The target is a DUF4864 domain-containing protein from Rhodobacterales.

Target sequence: MFRPMIAAMLFLAGLSFSHPARADDPAAIEAVILSQIDAFRADDFDTAFTFASPNIRRIFRTPDRFGQMVREGYPMVWRPASVQFAPLIEAPDGWVQRVLFTDADGRLHIARYQMIRDGGAWRIDGVALERDAQQGV

Starting nanobody, numbered sequentially along the chain: QVQLVESGGGLVQVGGSLRLSCVVSGSFSDYYAPGWYRQAPGKRREMVADIYSDGTTNYAGSVKGRFTISRDNAKKTSYLQMNNVKPEDTGVYYCRLRTYFSYWGQGTQVTVSS

In silico complex, binder last:
Amino acid sequence: MFRPMIAAMLFLAGLSFSHPARADDPAAIEAVILSQIDAFRADDFDTAFTFASPNIRRIFRTPDRFGQMVREGYPMVWRPASVQFAPLIEAPDGWVQRVLFTDADGRLHIARYQMIRDGGAWRIDGVALERDAQQGV
Amino acid sequence: QVQLVESGGGLVQVGGSLRLSCVVSGSFSDYYAPGWYRQAPGKRREMVADIYSDGTTNYAGSVKGRFTISRDNAKKTSYLQMNNVKPEDTGVYYCRLRTYFSYWGQGTQVTVSS
């Protein structure tokens, strides 16, 4: 006669400790991106540069270089007519925020913002424009 | 239009060496960080190495001590020196150019044979 008692219940409590996304992370990420766009609209590149990640700050080193790149190369981000957010996505390589820009000519641009946490704050680690994200170019 | 052209891929024996090159052309920022990524069949693209203008480098743990990234700013070229290669280094190697925006090359195949 073999009916061993199952004492499994005590060890399941340890499985509840995961690292879920914080409830306010989507709003905090959107606020960082909007704050940088507001800074671009004011040509306040000192402030705009503060929202960039350490990696981006290491590339440009000064707000003036960063600002020149945005003004000359990316007018849809420098002076968007509208900004809309798609749902935030957790991807294996980090957090991705899609942003839909309309430029001054009314053309739609879709940008993927790579977001990282730097200390207690969200920072922008890079942007990929889907129209420019072509294989082999 | 920004173009990235990789070269130097091919077949290499276990324990051997290869040097990959990536030449960047076209209109883009004067300030950028080159990087190398790789993708094995059926796997996601993963970072291998990157290098910043201040000389700071980062490496994936699996290649640290074996691979070296370098850059020649005058030629707008980056290099990945791959030494002591292993079978798990097999894959397509992509160069990446980061400014605030990023660009990718077409990739070059590296195959490590025993």

All structures and binding effects described here are computed, and none has been measured.

## Round 1: positions 33, 54, 100 and 102

What happens when the binder takes A33K, D54Y, Y100V and S102V together? A33 rests on target I59, and D54 forms salt bridges with target R58 and R61. Y100 hydrogen-bonds to target Q36 and lies against I56, F60, F66, M69, I124 and V127. Both Y100 and S102 pair with the backbone of target V127.

Result: The variant comes out far behind in the prediction, with no dependable placement on the target. Shrinking Y100 and removing the charge of D54 are plausible causes, but the swaps cannot be separated. The starting design remains the reference, the best design so far.

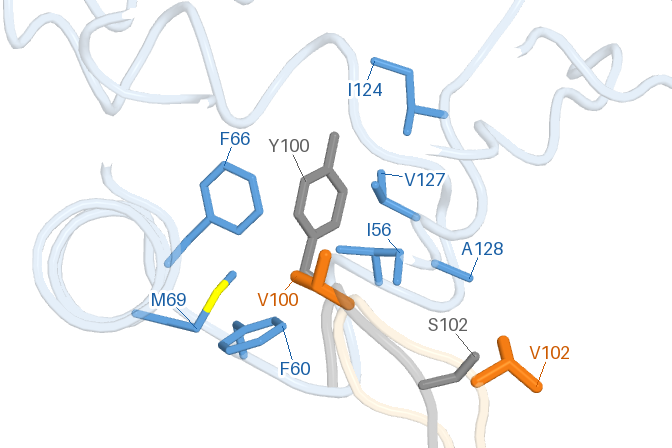
Binder swaps Y100V and S102V near target I56, F60, F66, M69 and V127, with old side chains gray, new ones orange and target residues blue. These views use one predicted model apiece and draw its polar contacts as dashes; a bond that most other predictions lack is treated as absent in the text.

## Round 2: position 101

How does F101Y affect the binder? F101, in CDR3, sits against target M69, Y74, V77, V127 and L129.

Result: The swap is predicted to impair binding severely, and the binder's position becomes uncertain. The added hydroxyl may lack room or a partner in this largely nonpolar patch. F101 stays.

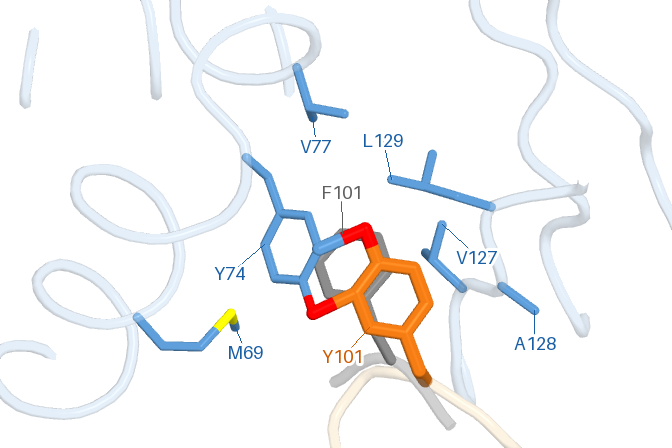
F101Y with target M69, Y74, V77, V127 and L129.

## Round 3: positions 32, 33, 52 and 54

What do Y32W, A33V, Y52F and D54E do as a set? Binder Y32 grazes target I59, and A33 rests on it. In CDR2, Y52 hydrogen-bonds to target N55 and leans on R58 and I59, while D54 pairs with R58 and R61.

Result: Predicted binding is essentially unchanged, and the reference stands. V33 and F52 preserve the packing, while W32 makes no lasting contact. The N55 hydrogen bond goes, E54 pairs only with R61, and binder R98 loses its bonds to target D125. The contacts do not explain why these losses cost so little.

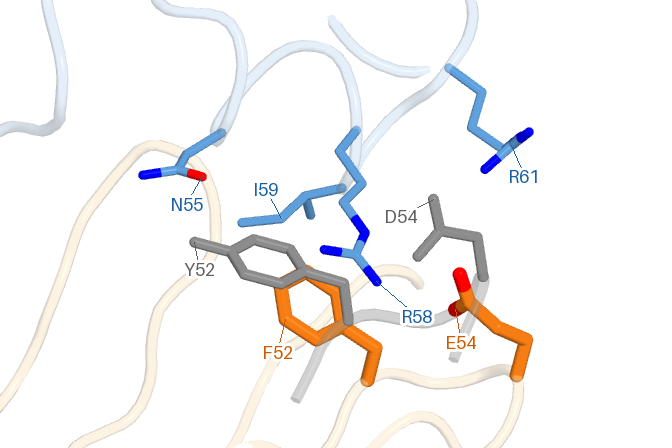
Y52F and D54E with target N55, R58, I59 and R61.

## Round 4: position 31

What follows from Y31E? Binder Y31, in CDR1, lies on target helix residues I59, F60 and R65 and hydrogen-bonds to R65.

Result: This swap is expected to hurt. E31 touches the same residues and forms a salt bridge with R65, so the contacts alone give no clear reason. Pairing opposite charges does not guarantee a gain, and Y31 is kept.

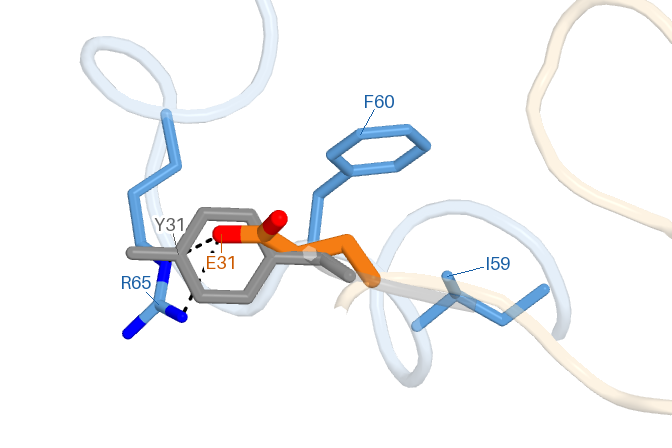
Y31E with target I59, F60 and R65.

## Round 5: positions 53 and 99

How does the binder fare with S53Y and T99V? Binder S53 only brushes target I59 and R61, and T99 is in similarly light contact with I56, I59 and F60.

Result: The pair is predicted to destabilize the complex greatly, leaving no reliable binding mode. Tyrosine may crowd the target helix, or the CDR3 loop may depend on the threonine hydroxyl. Neither swap is retained.

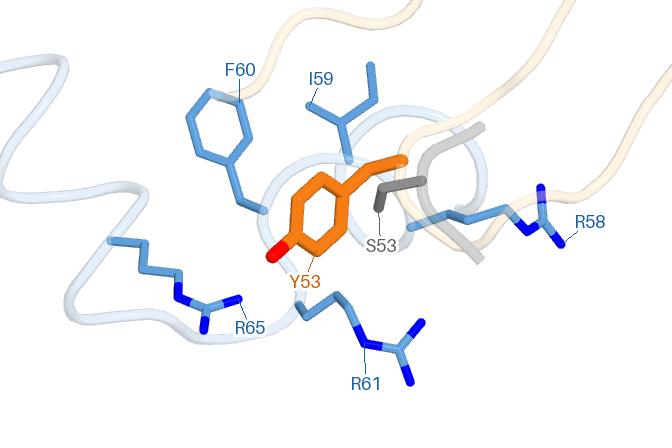
S53Y, with the variant overlaid on the earlier design's pose, beside target R58, I59, F60, R61 and R65.

## Round 6: positions 31 and 54

What if Y31E is combined with D54Q? Binder Y31 contacts target I59, F60 and R65, and D54 supplies a negative charge to R58 and R61.

Result: In the prediction this variant falls far behind, and its placement is unresolved. Y31E alone carries a smaller predicted penalty, which suggests that D54Q adds to it, probably because neutral glutamine cannot form salt bridges. The reference is unchanged.

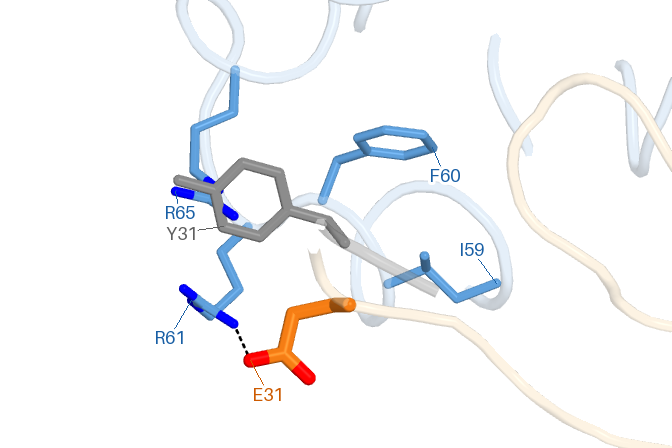
Y31E beside target I59, F60, R61 and R65.

## Round 7: position 32

What is the effect of Y32I? Binder Y32 makes only glancing contact with target I59.

Result: A large loss of binding is predicted, with no trustworthy model of the complex. So slight a contact cannot explain it. Since tryptophan is tolerated in round 3, an aromatic ring here may support the shape of CDR1. Y32 stays.

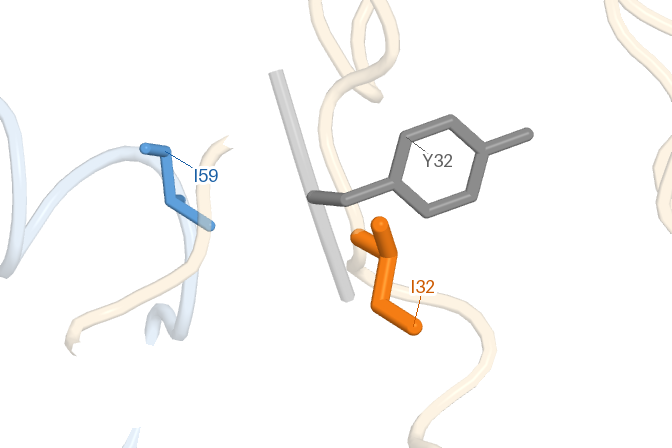
Y32I next to target I59.

## Round 8: position 99

What does T99L do? Binder T99 sits just before Y100 and skims target I56, I59 and F60.

Result: The swap is expected to hurt badly, and the binder finds no convincing position. The valine variant in round 5 also loses the hydroxyl, so threonine may help shape CDR3, although that variant carries another swap too. T99 remains.

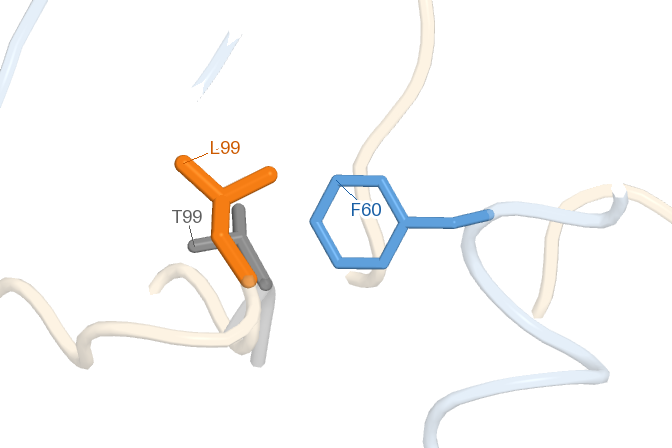
T99L next to target F60.

## Round 9: position 101

What happens with F101G? It removes the binder's ring from target M69, Y74, V77, V127 and L129.

Result: The variant comes out ahead in the prediction and becomes the reference. The G101 backbone hydrogen-bonds to target Y74, and binder Y100 now reaches Y74 too. Meanwhile, binder S102 loses its backbone bond to V127, and Y103 its hydrogen bond to Y74. Glycine's small size and flexibility may let the loop settle more comfortably.

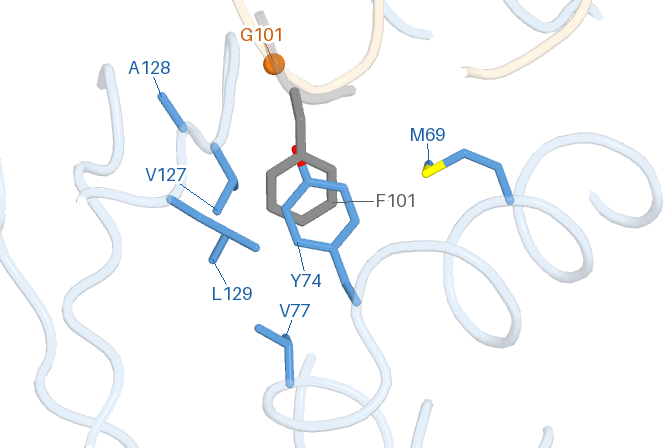
F101G with target M69, Y74, V77, V127 and L129.

## Round 10: position 31

How does Y31D compare with the new reference? Binder Y31 still covers target I59, F60 and R65, with a hydrogen bond to R65.

Result: Y31D is predicted to improve binding and is carried forward. D31 keeps contact with F60 and forms salt bridges with both R61 and R65. Binder Y52 also gains packing against target N55, and D54 against R58. Aspartate may place its charge between the arginines better than the longer glutamate of round 4, though that variant still has F101.

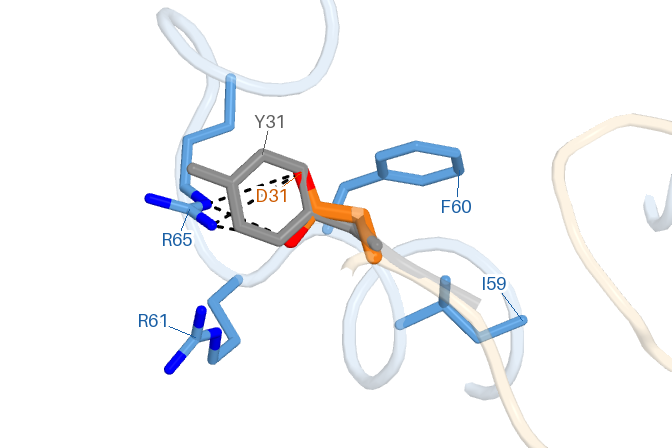
Y31D with target I59, F60, R61 and R65.

## Round 11: position 33

What does A33L do on its own? The methyl group of binder A33 rests on target I59.

Result: A strong destabilization of the complex is predicted, and the binder cannot be placed with confidence. Leucine may be hard to accommodate with the loops as they stand, whereas the smaller valine is tolerated in round 3. The reference keeps A33.

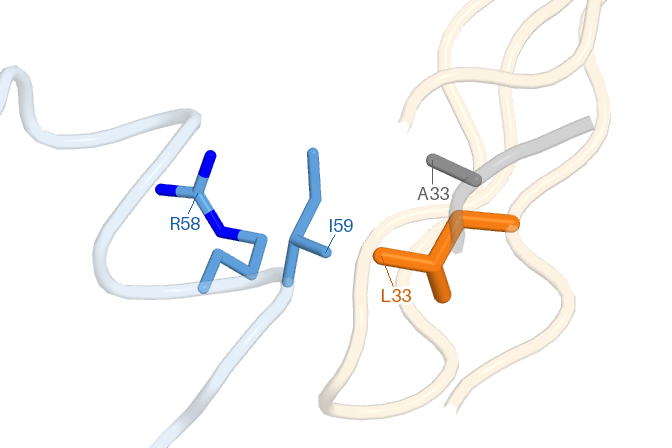
A33L, with the variant overlaid on the earlier design's pose, beside target R58 and I59.

## Round 12: position 101

What comes of G101Y? Binder G101 hydrogen-bonds through its backbone to target Y74.

Result: Predicted binding is sharply impaired. Y101 lies against target A128, and the Y74 bond is gone. Together with rounds 2 and 9, this suggests that a ring fits awkwardly here, especially one bearing a hydroxyl. G101 is retained.

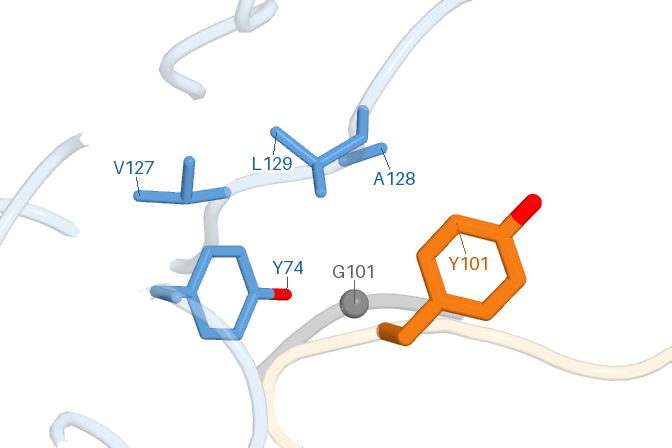
G101Y with target Y74, V127, A128 and L129.

## Round 13: position 54

How does D54V change things? In the current reference, binder D54 lies against target R58.

Result: It is expected to hurt greatly, and no credible arrangement of the complex emerges. Variants with tyrosine, glutamine or valine here all fall far behind in the prediction, while the one with glutamate holds level. A negative charge near the target's arginines therefore seems important. D54 stays.

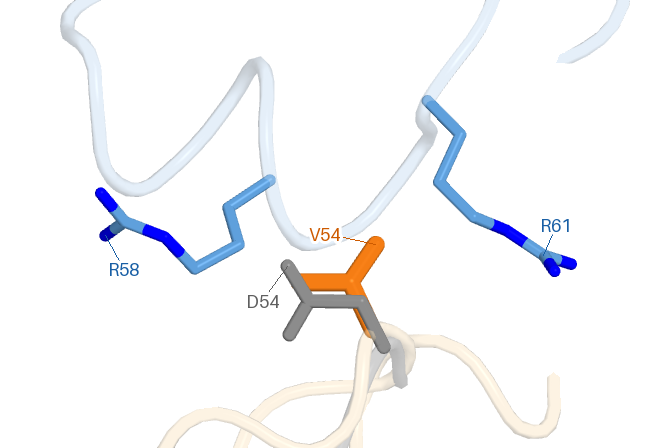
D54V, with the variant overlaid on the earlier design's pose, beside target R58 and R61.

## Round 14: positions 98 and 101

What do R98S and G101Y do together? Binder R98 touches target I59 and holds D125 through a salt bridge and a hydrogen bond to its backbone. G101 bonds to target Y74.

Result: The prediction puts the pair far behind, with the binder's placement in doubt. Serine cannot replace the salt bridge, but G101Y alone already carries a large predicted penalty, so the cost of R98S is unclear. Both are set aside.

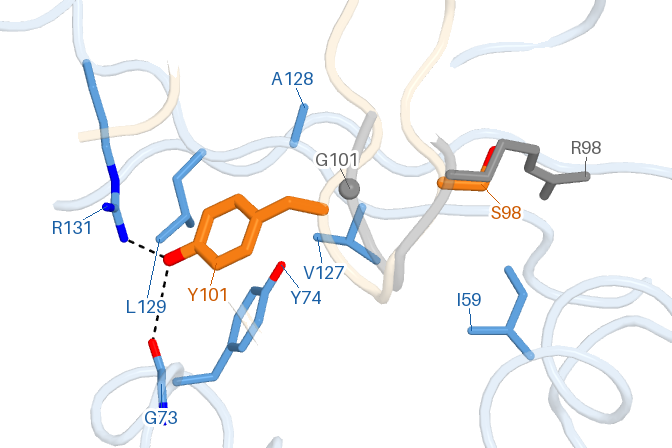
G101Y and R98S with target I59, Y74, V127, A128 and R131.

## Round 15: positions 29 and 100

What is the outcome of S29P with Y100W? Binder S29 has no consistent target contact. Y100 hydrogen-bonds to target Q36, pairs with the V127 backbone, and fits among I56, F60, F66, M69, Y74, I124, G126 and V127.

Result: These swaps are predicted to stabilize the complex, and both enter the reference. P29 meets target M69. W100 gives up Q36, I124 and G126 but reaches F40, V70 and V77 and keeps the backbone bond. Binder G101 now pairs with V127 too, and D31 touches I59. The larger ring plausibly fills this hydrophobic pocket better, though proline may share the credit.

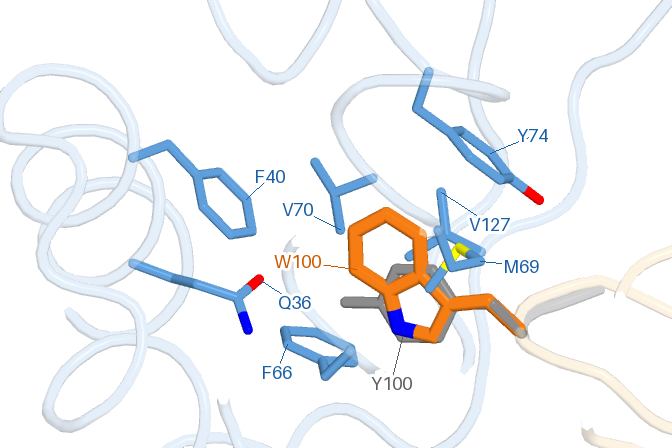
Y100W with target Q36, F40, F66, M69, V70, Y74 and V127.

## Round 16: positions 29, 33, 34 and 102

How do P29F, A33L, P34L and S102T perform together? Binder P29 touches target M69 and A33 touches I59, while P34 and S102 have no regular contact with the target.

Result: The set is expected to help and becomes the reference. F29 spreads across target F60, R65, Q68 and M69, L33 rests on I59, and L34 and T102 make no lasting contact. Binder D54 regains its salt bridge with target R58, binder T56 hydrogen-bonds to that arginine, and W100 reaches G126. G101 loses its Y74 bond.

The broader packing of F29 may contribute, but no swap is isolated. Given round 11, L33 seems to depend on its surroundings, perhaps on the replacement of the neighboring proline.

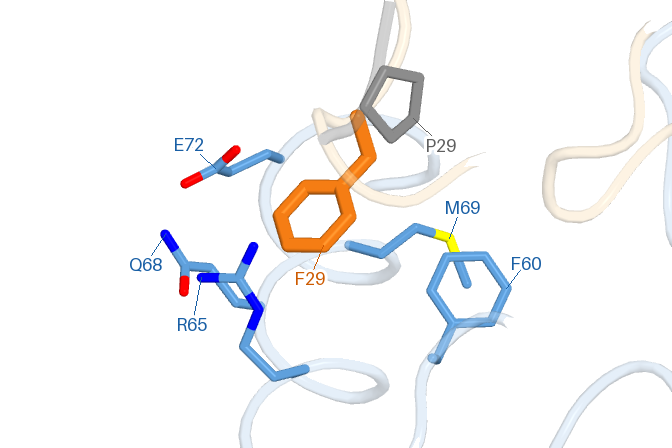
P29F with target F60, R65, Q68, M69 and E72.

## Round 17: position 56

What does T56K change? Binder T56, in CDR2, hydrogen-bonds to target R58.

Result: The two designs come out about level in the prediction, so T56 stays. K56 only grazes R58. The hydrogen bond apparently contributes little, and the flexible lysine may keep its charge away from the arginine.

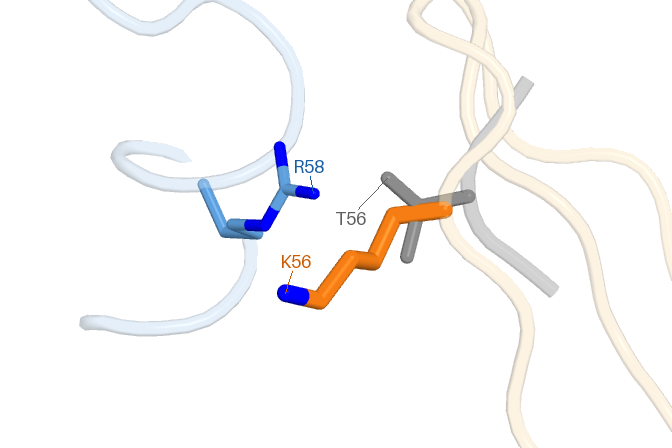
T56K next to target R58.

## Round 18: positions 28, 29, 33 and 102

What happens with F28Y, F29S, L33T and T102S? Binder F29 covers target F60, R65, Q68 and M69, and L33 sits on I59. Neither F28 nor T102 holds a persistent target contact.

Result: The combination is predicted to impair binding heavily and is not kept. Y28 reaches target E72 and G73, but S29 loses contact, T33 scarcely meets I59, and W100 leaves G126. S102 remains out of contact. Lost hydrophobic packing at 29 and 33 is a likely cause, though the individual effects are unknown.

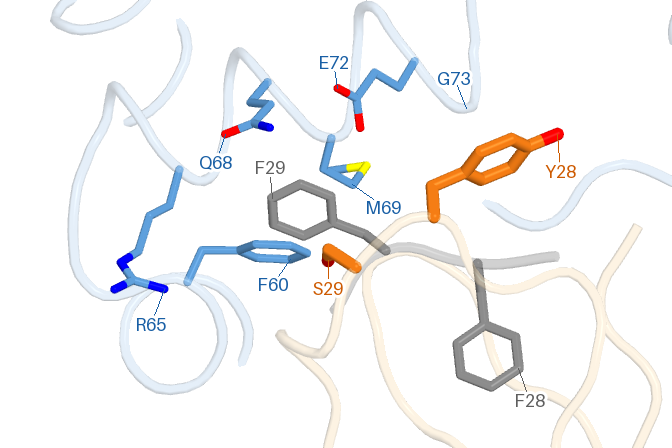
F29S and F28Y with target F60, R65, Q68, M69, E72 and G73.

## The final design and what the target wants

The best design is the one from round 16, which comes out far ahead of the start in the prediction and has a confidently modelled interface. It carries S29F, Y31D, A33L, P34L, Y100W, F101G and S102T.

Final sequence: QVQLVESGGGLVQVGGSLRLSCVVSGSFFDDYLLGWYRQAPGKRREMVADIYSDGTTNYAGSVKGRFTISRDNAKKTSYLQMNNVKPEDTGVYYCRLRTWGTYWGQGTQVTVSS

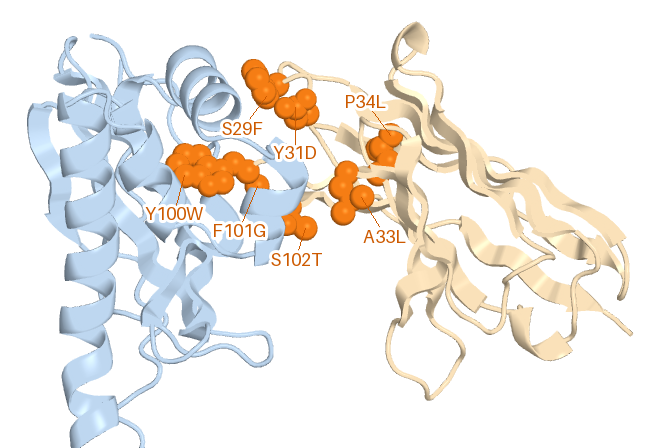
The whole final complex, with the target pale blue, the binder pale orange and side chains that differ from the start as orange spheres.

The predictions favor a large aromatic residue at binder position 100, with tryptophan filling the pocket lined by target F40, I56, F60, F66, M69, V70, Y74 and V77. They favor glycine next to it at 101, with both backbones bonded to the target strand at V127. Binder R98 pairs with D125 on that strand, although its separate value is uncertain.

Along the target's helices, the favored design places phenylalanine at binder position 29 against F60 and M69, a nonpolar residue at 33 and an aromatic one at 52 against I59, and aspartates at 31 and 54 facing R65 and R58.

The predictions argue against tyrosine at binder position 101, a neutral residue at 54, glutamate at 31, and leucine at 33 without accompanying changes. They also favor keeping an aromatic residue at 32 and threonine at 99, even though these hardly touch the target.